# A nanobody against Immunity protein 27

A tryptophan set in a loop, just after a pair of aspartates and a glycine, is the most distinctive residue of the site studied here. The target is Immunity protein 27 of a Bacteroides polymorphic toxin system, possibly a single domain of it, and the binder is a 126-residue nanobody.

Target sequence: MIYSNETEFAGSWLLENGNVKDDNVSMRIKDLIVNYLSEIAMTDDGWQRLYQDPNDGRYWELSYPHSDWEGGGPPSLKNISQLEAKNKYKI

Starting nanobody: EVQLVESGGGLVQPGGSLRLSCAASGRTSNSLTMAWFRQAPGQEREFVAGIDWNGRNTLYADSVRGRFTNSRDNSKNTLYLQMNSLRAEDTAVYYCAAGVWPHIERLRNEDGLDYWGQGTLVTVSS

A model of the two together, with the target as the first chain:
Amino acid sequence: MIYSNETEFAGSWLLENGNVKDDNVSMRIKDLIVNYLSEIAMTDDGWQRLYQDPNDGRYWELSYPHSDWEGGGPPSLKNISQLEAKNKYKI
Amino acid sequence: EVQLVESGGGLVQPGGSLRLSCAASGRTSNSLTMAWFRQAPGQEREFVAGIDWNGRNTLYADSVRGRFTNSRDNSKNTLYLQMNSLRAEDTAVYYCAAGVWPHIERLRNEDGLDYWGQGTLVTVSS
């Protein structure tokens, strides 16, 4: 579930005993895209993905702002407008 | 809910071949990073092979490199493992696993794998 005043989730990586771990925000992004949000589309390379909230209809874009990091970096999930979603994802 | 169903296991002679399949269904099934793991009796589950969501990058455990080929057909949402030159030590239950992250290099530690199949038994015996 996502509250109406939430518009962006920016994940980070944590370092524990030399191991990369997802932070709480990254884990929440995973929970949202696995259990709550509806997948709509993705870019041809798969690094940007469009989801929709089934309750309020808002569009959410999953991206990886640090995709140049080994392992792809932590995720980011950002609300985007319907117009931006339609233009970018051919919907 | 993503569901993974393995098939293709069986009894095979040393030096023989088998092809395992893993059919994926449900939400986000065509955007998953996927992998094969195996577990022999009394042993910890170990990584065998991984492939990213578009099929461009693959990883293999050293023990299977050159003998096993991991591939996927995204039009059928199916992951394949072609196993050649099979050996007795390849005997195990083989599991298909999948995750939503693009972190193929983290698959060796089961990192980011959210969905698991029930497994299919491969027995390599003379």

All structures, and all verdicts on whether binding rises, falls or holds, come from computation rather than measurement. Numbering runs sequentially along each chain, without an antibody scheme. Each round makes substitutions in the parent sequence, the best design up to that point.

## The nanobody's binding loops

Round 1 makes H103Y and D114I in CDR3, and the result is a poorer predicted binder. Neither it nor the starting design can be placed reliably on the target, so contacts offer no explanation.

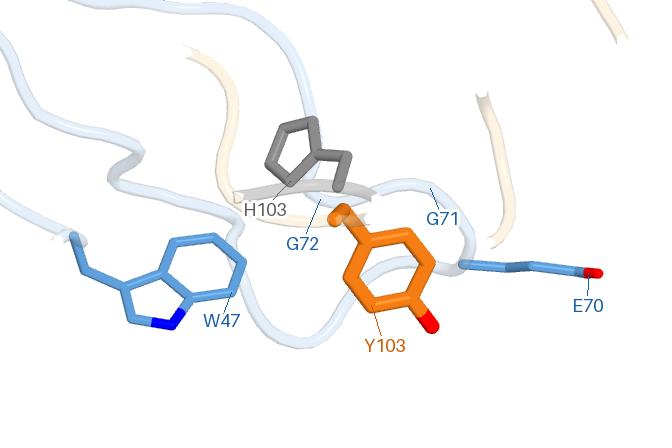
H103Y near target W47, E70, G71 and G72, with the old binder laid onto the new pose; old side chains are gray, new ones orange and target residues blue. Here and below, any dashes link polar atoms that lie close in one sampled model; the text goes by what most predictions agree on, which may be fewer bonds.

Round 2 combines N30L and S31I in CDR1 with N54D in CDR2. Predicted affinity increases greatly, and the variant becomes the parent sequence. A defined binding mode emerges in which binder L30 rests against V34 on a target helix, I31 has no consistent partner, and D54 grazes target D44 and D45. The hydrophobic pairing of leucine and valine plausibly helps seat CDR1, although no substitution is tested alone.

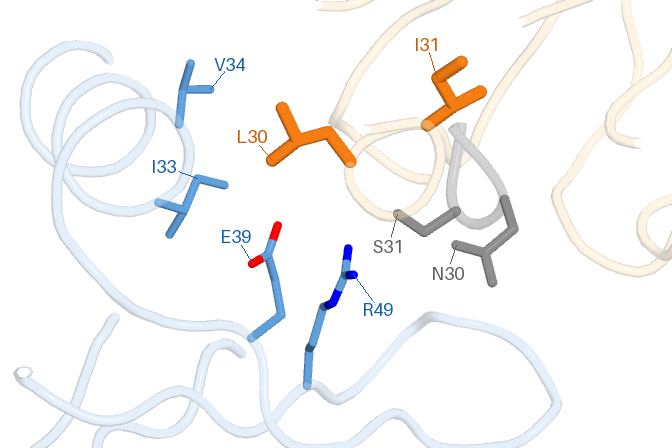
N30L and S31I near target I33, V34, E39 and R49, with the old binder laid onto the new pose.

## The target's helix and aromatic patch

Round 3 introduces D54G in CDR2 with V100N and D114Y in CDR3, a set predicted to be severely damaging. The binding mode becomes uncertain. In the parent, binder V100 and D114 both lie against target K30, and D114 forms a salt bridge with it. Asparagine is a polar replacement for valine and tyrosine lacks the charge, so both parts of this arrangement are probably weakened.

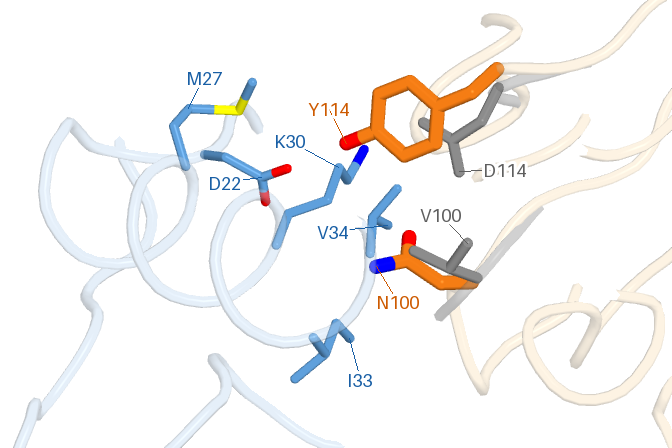
V100N and D114Y near target D22, K30, I33 and V34, with the variant laid onto the earlier pose.

With W53E in CDR2 and H103Q and E105G in CDR3, round 4 is predicted to bind far more weakly, and its placement is unreliable. Binder W53 had covered target M42, D45 and G46 and hydrogen-bonded to the D44 backbone; glutamate would bring negative charge to this acidic loop. Binder H103 had nestled among target W13, W47, Y64 and G72, bonding to the G73 backbone, and glutamine lacks its ring. Either loss seems more serious than that of E105, which only brushed target G71.

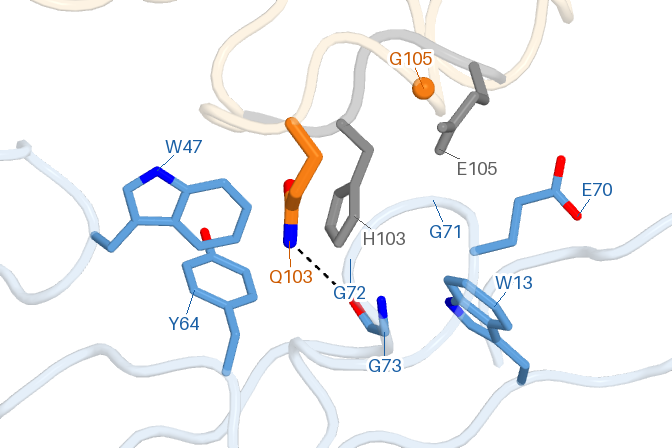
H103Q and E105G near target W13, W47, Y64, G71, G72 and G73.

Round 5 places S29R and T33S in CDR1, and the modelled interface deteriorates. Binder residue 29 keeps its backbone hydrogen bond to target R49 but trades a bond to E39 for one to the I40 backbone. Neither residue at position 33 engages the target steadily. Elsewhere, binder L32 shifts from target M42 to R49, W101 loses its hydrogen bond to target D22, and H103 leaves target W13. Binder D111 also approaches the like-charged D22, so the cost may be spread across the interface.

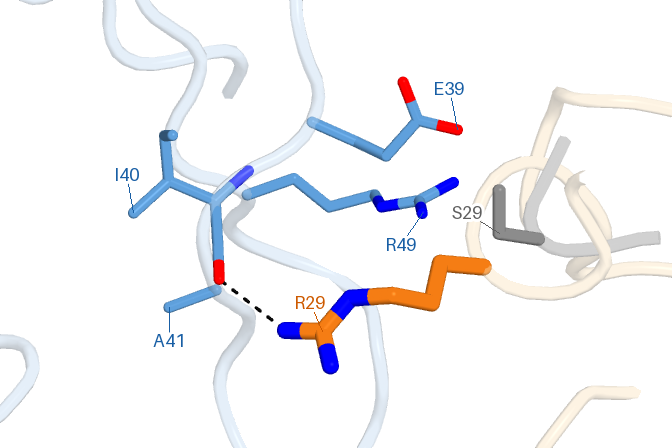
S29R near target E39, I40, A41 and R49.

Round 6 pairs R27W in CDR1 with D114E in CDR3. Predicted affinity decreases sharply, leaving no dependable model of the complex. Binder R27 had formed a salt bridge with target E39 and a hydrogen bond to the V34 backbone, and tryptophan cannot supply the charge. D114E keeps its charge, but the longer side chain may fit target K30 less well.

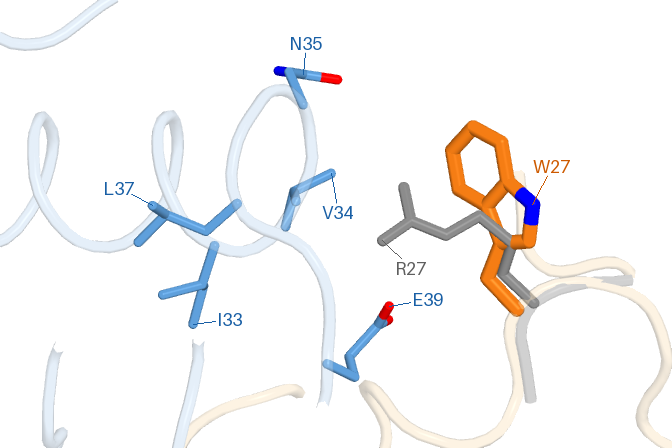
R27W near target I33, V34, N35, L37 and E39, with the variant laid onto the earlier pose.

Round 7 makes V100P, P102A and R106T in CDR3, giving a much poorer predicted binder with no settled orientation. In the parent, V100 meets target K30, P102 lies against the rings of target W47 and Y64, and R106 pairs with target D22. Shifting the proline probably reshapes the loop, while threonine cannot replace the salt bridge.

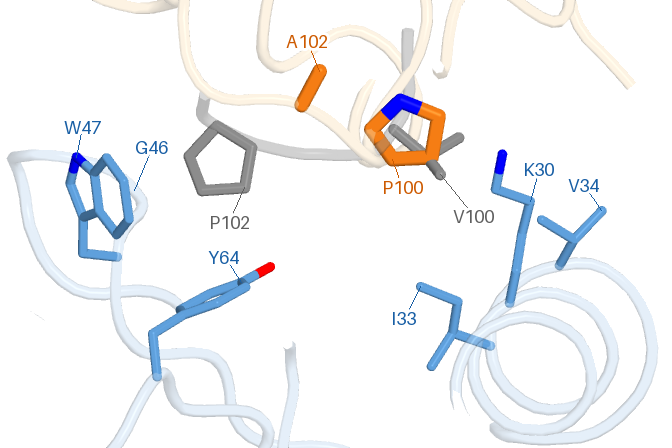
P102A and V100P near target K30, V34, W47 and Y64, with the variant laid onto the earlier pose.

## The acidic loop and neighboring strands

Round 8 combines D54N in CDR2 with E105G in CDR3 and is predicted to be damaging. Binder N54 skims target D44 and D45 as aspartate did, and G105 gives up a marginal contact with target G71. Binder L32 and H103 gain contacts, but W101 loses target I29 and its hydrogen bond to D22, and H103 loses target W13. These indirect losses may reflect a more flexible CDR3.

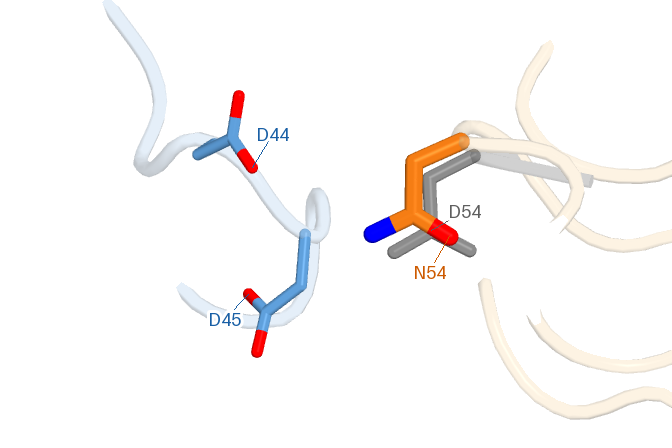
D54N near target D44 and D45.

Round 9 joins S29R in CDR1 to W53Y in CDR2. The pair is predicted to be advantageous and enters the parent sequence. Binder R29 retains the backbone bond to target R49, though not serine's bond to E39. Y53 lies against target M42, D44 and D45, without tryptophan's G46 contact or hydrogen bond to the D44 backbone. A smaller ring with a hydroxyl may suit this partly polar surface. S29R also appears in round 5, which hints that its partner matters, but neither substitution is isolated.

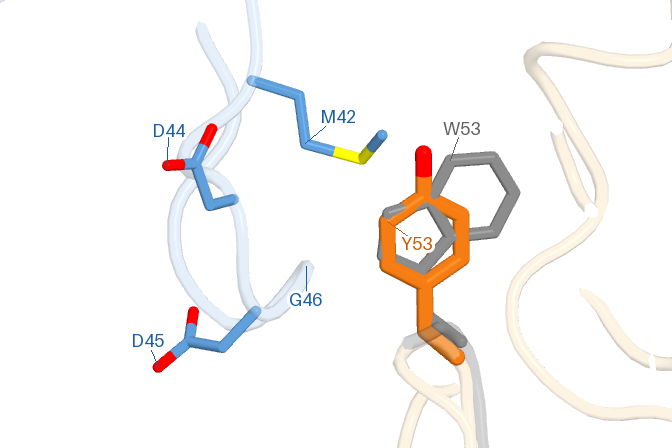
W53Y near target M42, D44, D45 and G46.

Round 10 brings L30A and L32I in CDR1 together with P102V in CDR3. The modelled interface deteriorates badly and no clear binding mode remains. Alanine shortens the side chain that reached target V34, isoleucine alters the shape presented to target M42 and G46, and valine removes the ring beside target W47 and Y64. Staying hydrophobic appears insufficient.

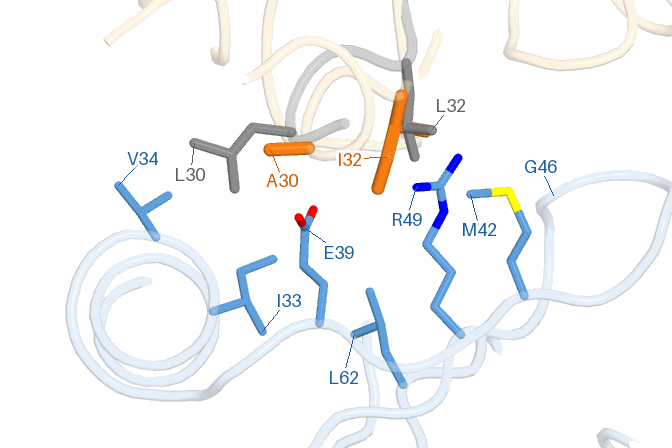
L32I and L30A near target V34, E39, M42, G46 and R49.

Round 11, with L30F, Y53G and R106Y spread over the three CDRs, is predicted to bind much more weakly and cannot be positioned with confidence. Glycine removes the binder's ring from target M42 and the acidic loop, and tyrosine removes the charge facing target D22. Phenylalanine may also fit less well than leucine beside target V34.

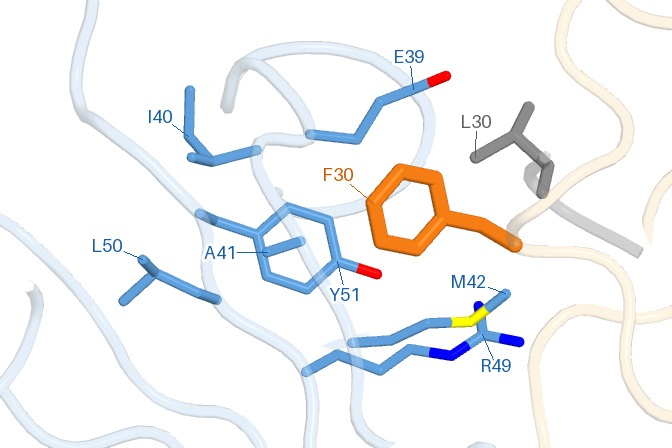
L30F near target E39, M42, R49 and Y51.

Round 12 makes R29S and L30N in CDR1 and Y53E in CDR2. Predicted affinity decreases steeply, and the placement is again uncertain. Serine already supported the backbone bond to target R49 in an earlier parent. The likelier causes are a polar asparagine facing target V34 and a glutamate facing target D44 and D45.

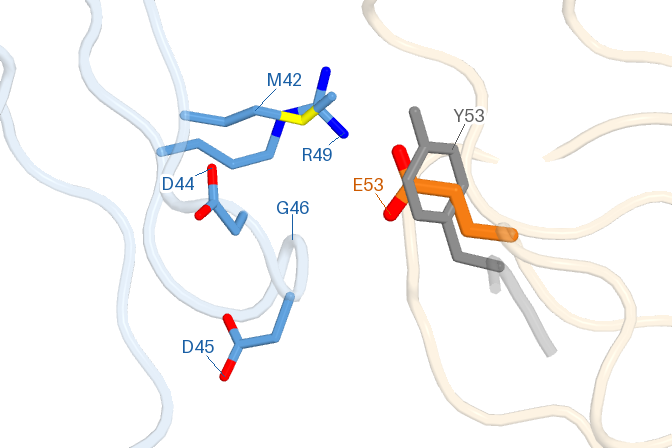
Y53E near target M42, D44, D45, G46 and R49.

## CDR1 and CDR3 around the helix and strands

Round 13 introduces R27K and L32V in CDR1 with D54K in CDR2, yielding a poorer predicted binder. Binder K27 loses arginine's salt bridge to target E39 and its hydrogen bond to V34, suggesting that charge alone is not enough. V32 loses target M42 and only grazes G46 and R49. K54 makes closer contact with target D44, but the combination still falls short.

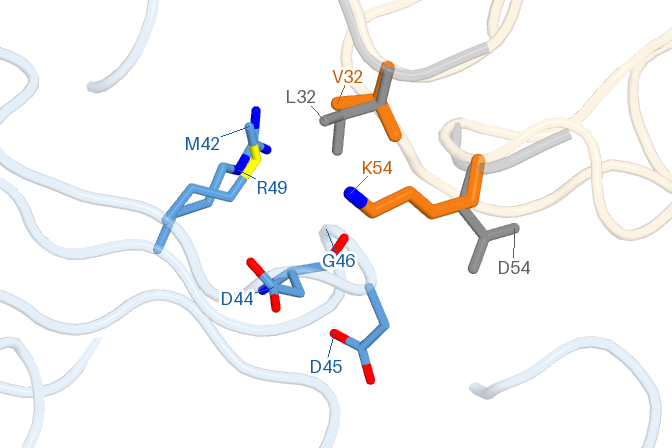
L32V and D54K near target M42, D44, D45, G46 and R49.

Round 14 makes V100L and Y115I in CDR3, and the pair is predicted to be highly damaging. Binder L100 still meets target K30, I115 loses only a faint contact with target V34, and H103 gains one with target G71. These small differences do not explain so large a decline.

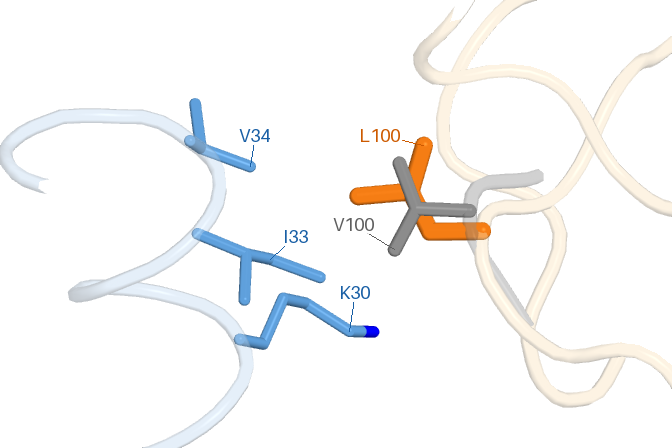
V100L near target K30, I33 and V34.

Round 15 combines L30I and L32I in CDR1 with P102L in CDR3, and predicted affinity decreases markedly. Binder residue 30 moves from target V34 to E39, and residue 32 from M42 and G46 to W47 and R49. L102 scarcely reaches target W47 and Y64, while H103 loses Y64 and its bond to G73, and Y53 loses target D44. Binder I31 gains a backbone bond to target R49 and W101 rests against target D22, but these apparently cannot offset the loosened aromatic patch and other losses.

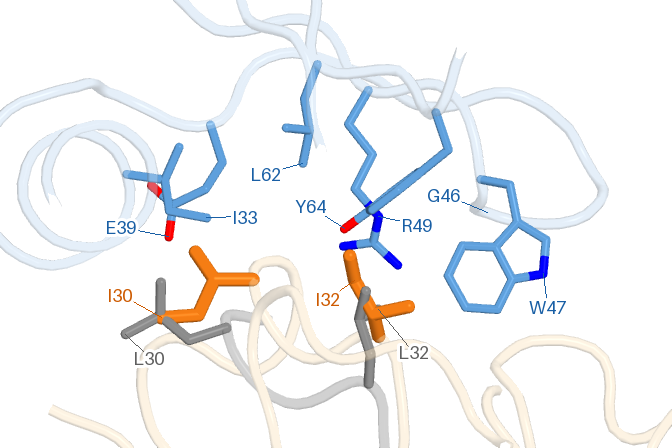
L32I and L30I near target I33, E39, W47, R49 and Y64.

Round 16 pairs L32G in CDR1 with G112D in CDR3. The variant is predicted to bind more tightly, and both substitutions are kept. Binder G32 gives up target M42 and G46 and only brushes R49, while D112 lightly touches target V20. Binder I31 gains a backbone bond to target R49 and V100 reaches target I33, although D111 loses a salt bridge to target K21. Glycine may let CDR1 settle closer without disturbing CDR3, but its effect cannot be separated from that of G112D.

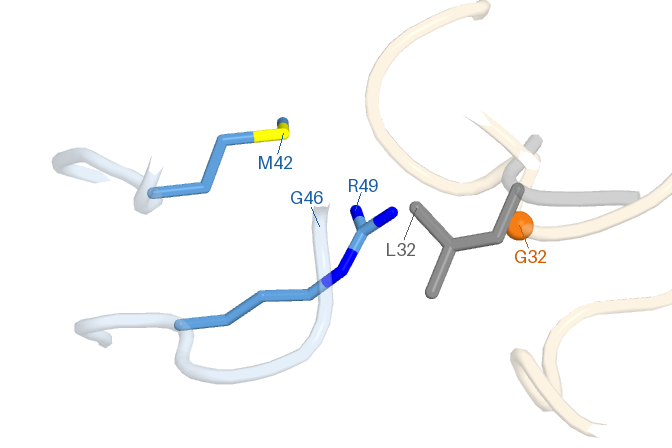
L32G near target M42, G46 and R49.

## The whole interface

The best design carries S29R, N30L, S31I, L32G, W53Y, N54D and G112D. It is a far better predicted binder than the start, and its interface is modelled with confidence.

Final nanobody: EVQLVESGGGLVQPGGSLRLSCAASGRTRLIGTMAWFRQAPGQEREFVAGIDYDGRNTLYADSVRGRFTNSRDNSKNTLYLQMNSLRAEDTAVYYCAAGVWPHIERLRNEDDLDYWGQGTLVTVSS

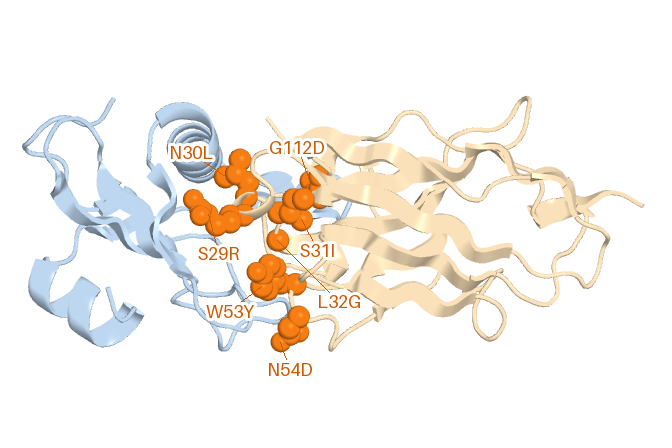
The final complex, with the target pale blue, the binder pale orange and side chains that differ from the start as orange spheres.

The predictions favor a CDR3 that sets rings against the target's hydrophobic surface: P102 on target W47 and Y64, and H103 among W13, W47, Y64 and G72. Binder W101, never substituted, hydrogen-bonds to target D22 and lies against I29, K30, L62 and P75. Near the helix, the favored side chains are a compact V100 against target K30 and I33, and L30 against target V34 and E39.

Complementary charges surround this core, with binder R27 facing target E39, R106 facing D22 and D114 facing K30. CDR1 also bonds to target R49 through the backbone of R29 and I31, beside a glycine at position 32. Target M42 and the acidic loop suit an aromatic residue at binder position 53, tyrosine in the best design.

Because every substitution comes in a combination, the cautions are inferences. The predictions disfavor glutamate or glycine at binder position 53, removal of the rings at 102 and 103, and loss of the salt bridges. Even conservative exchanges at positions 27, 30, 100 and 114 occur only in weaker predicted binders, so shape appears to matter alongside charge and hydrophobicity.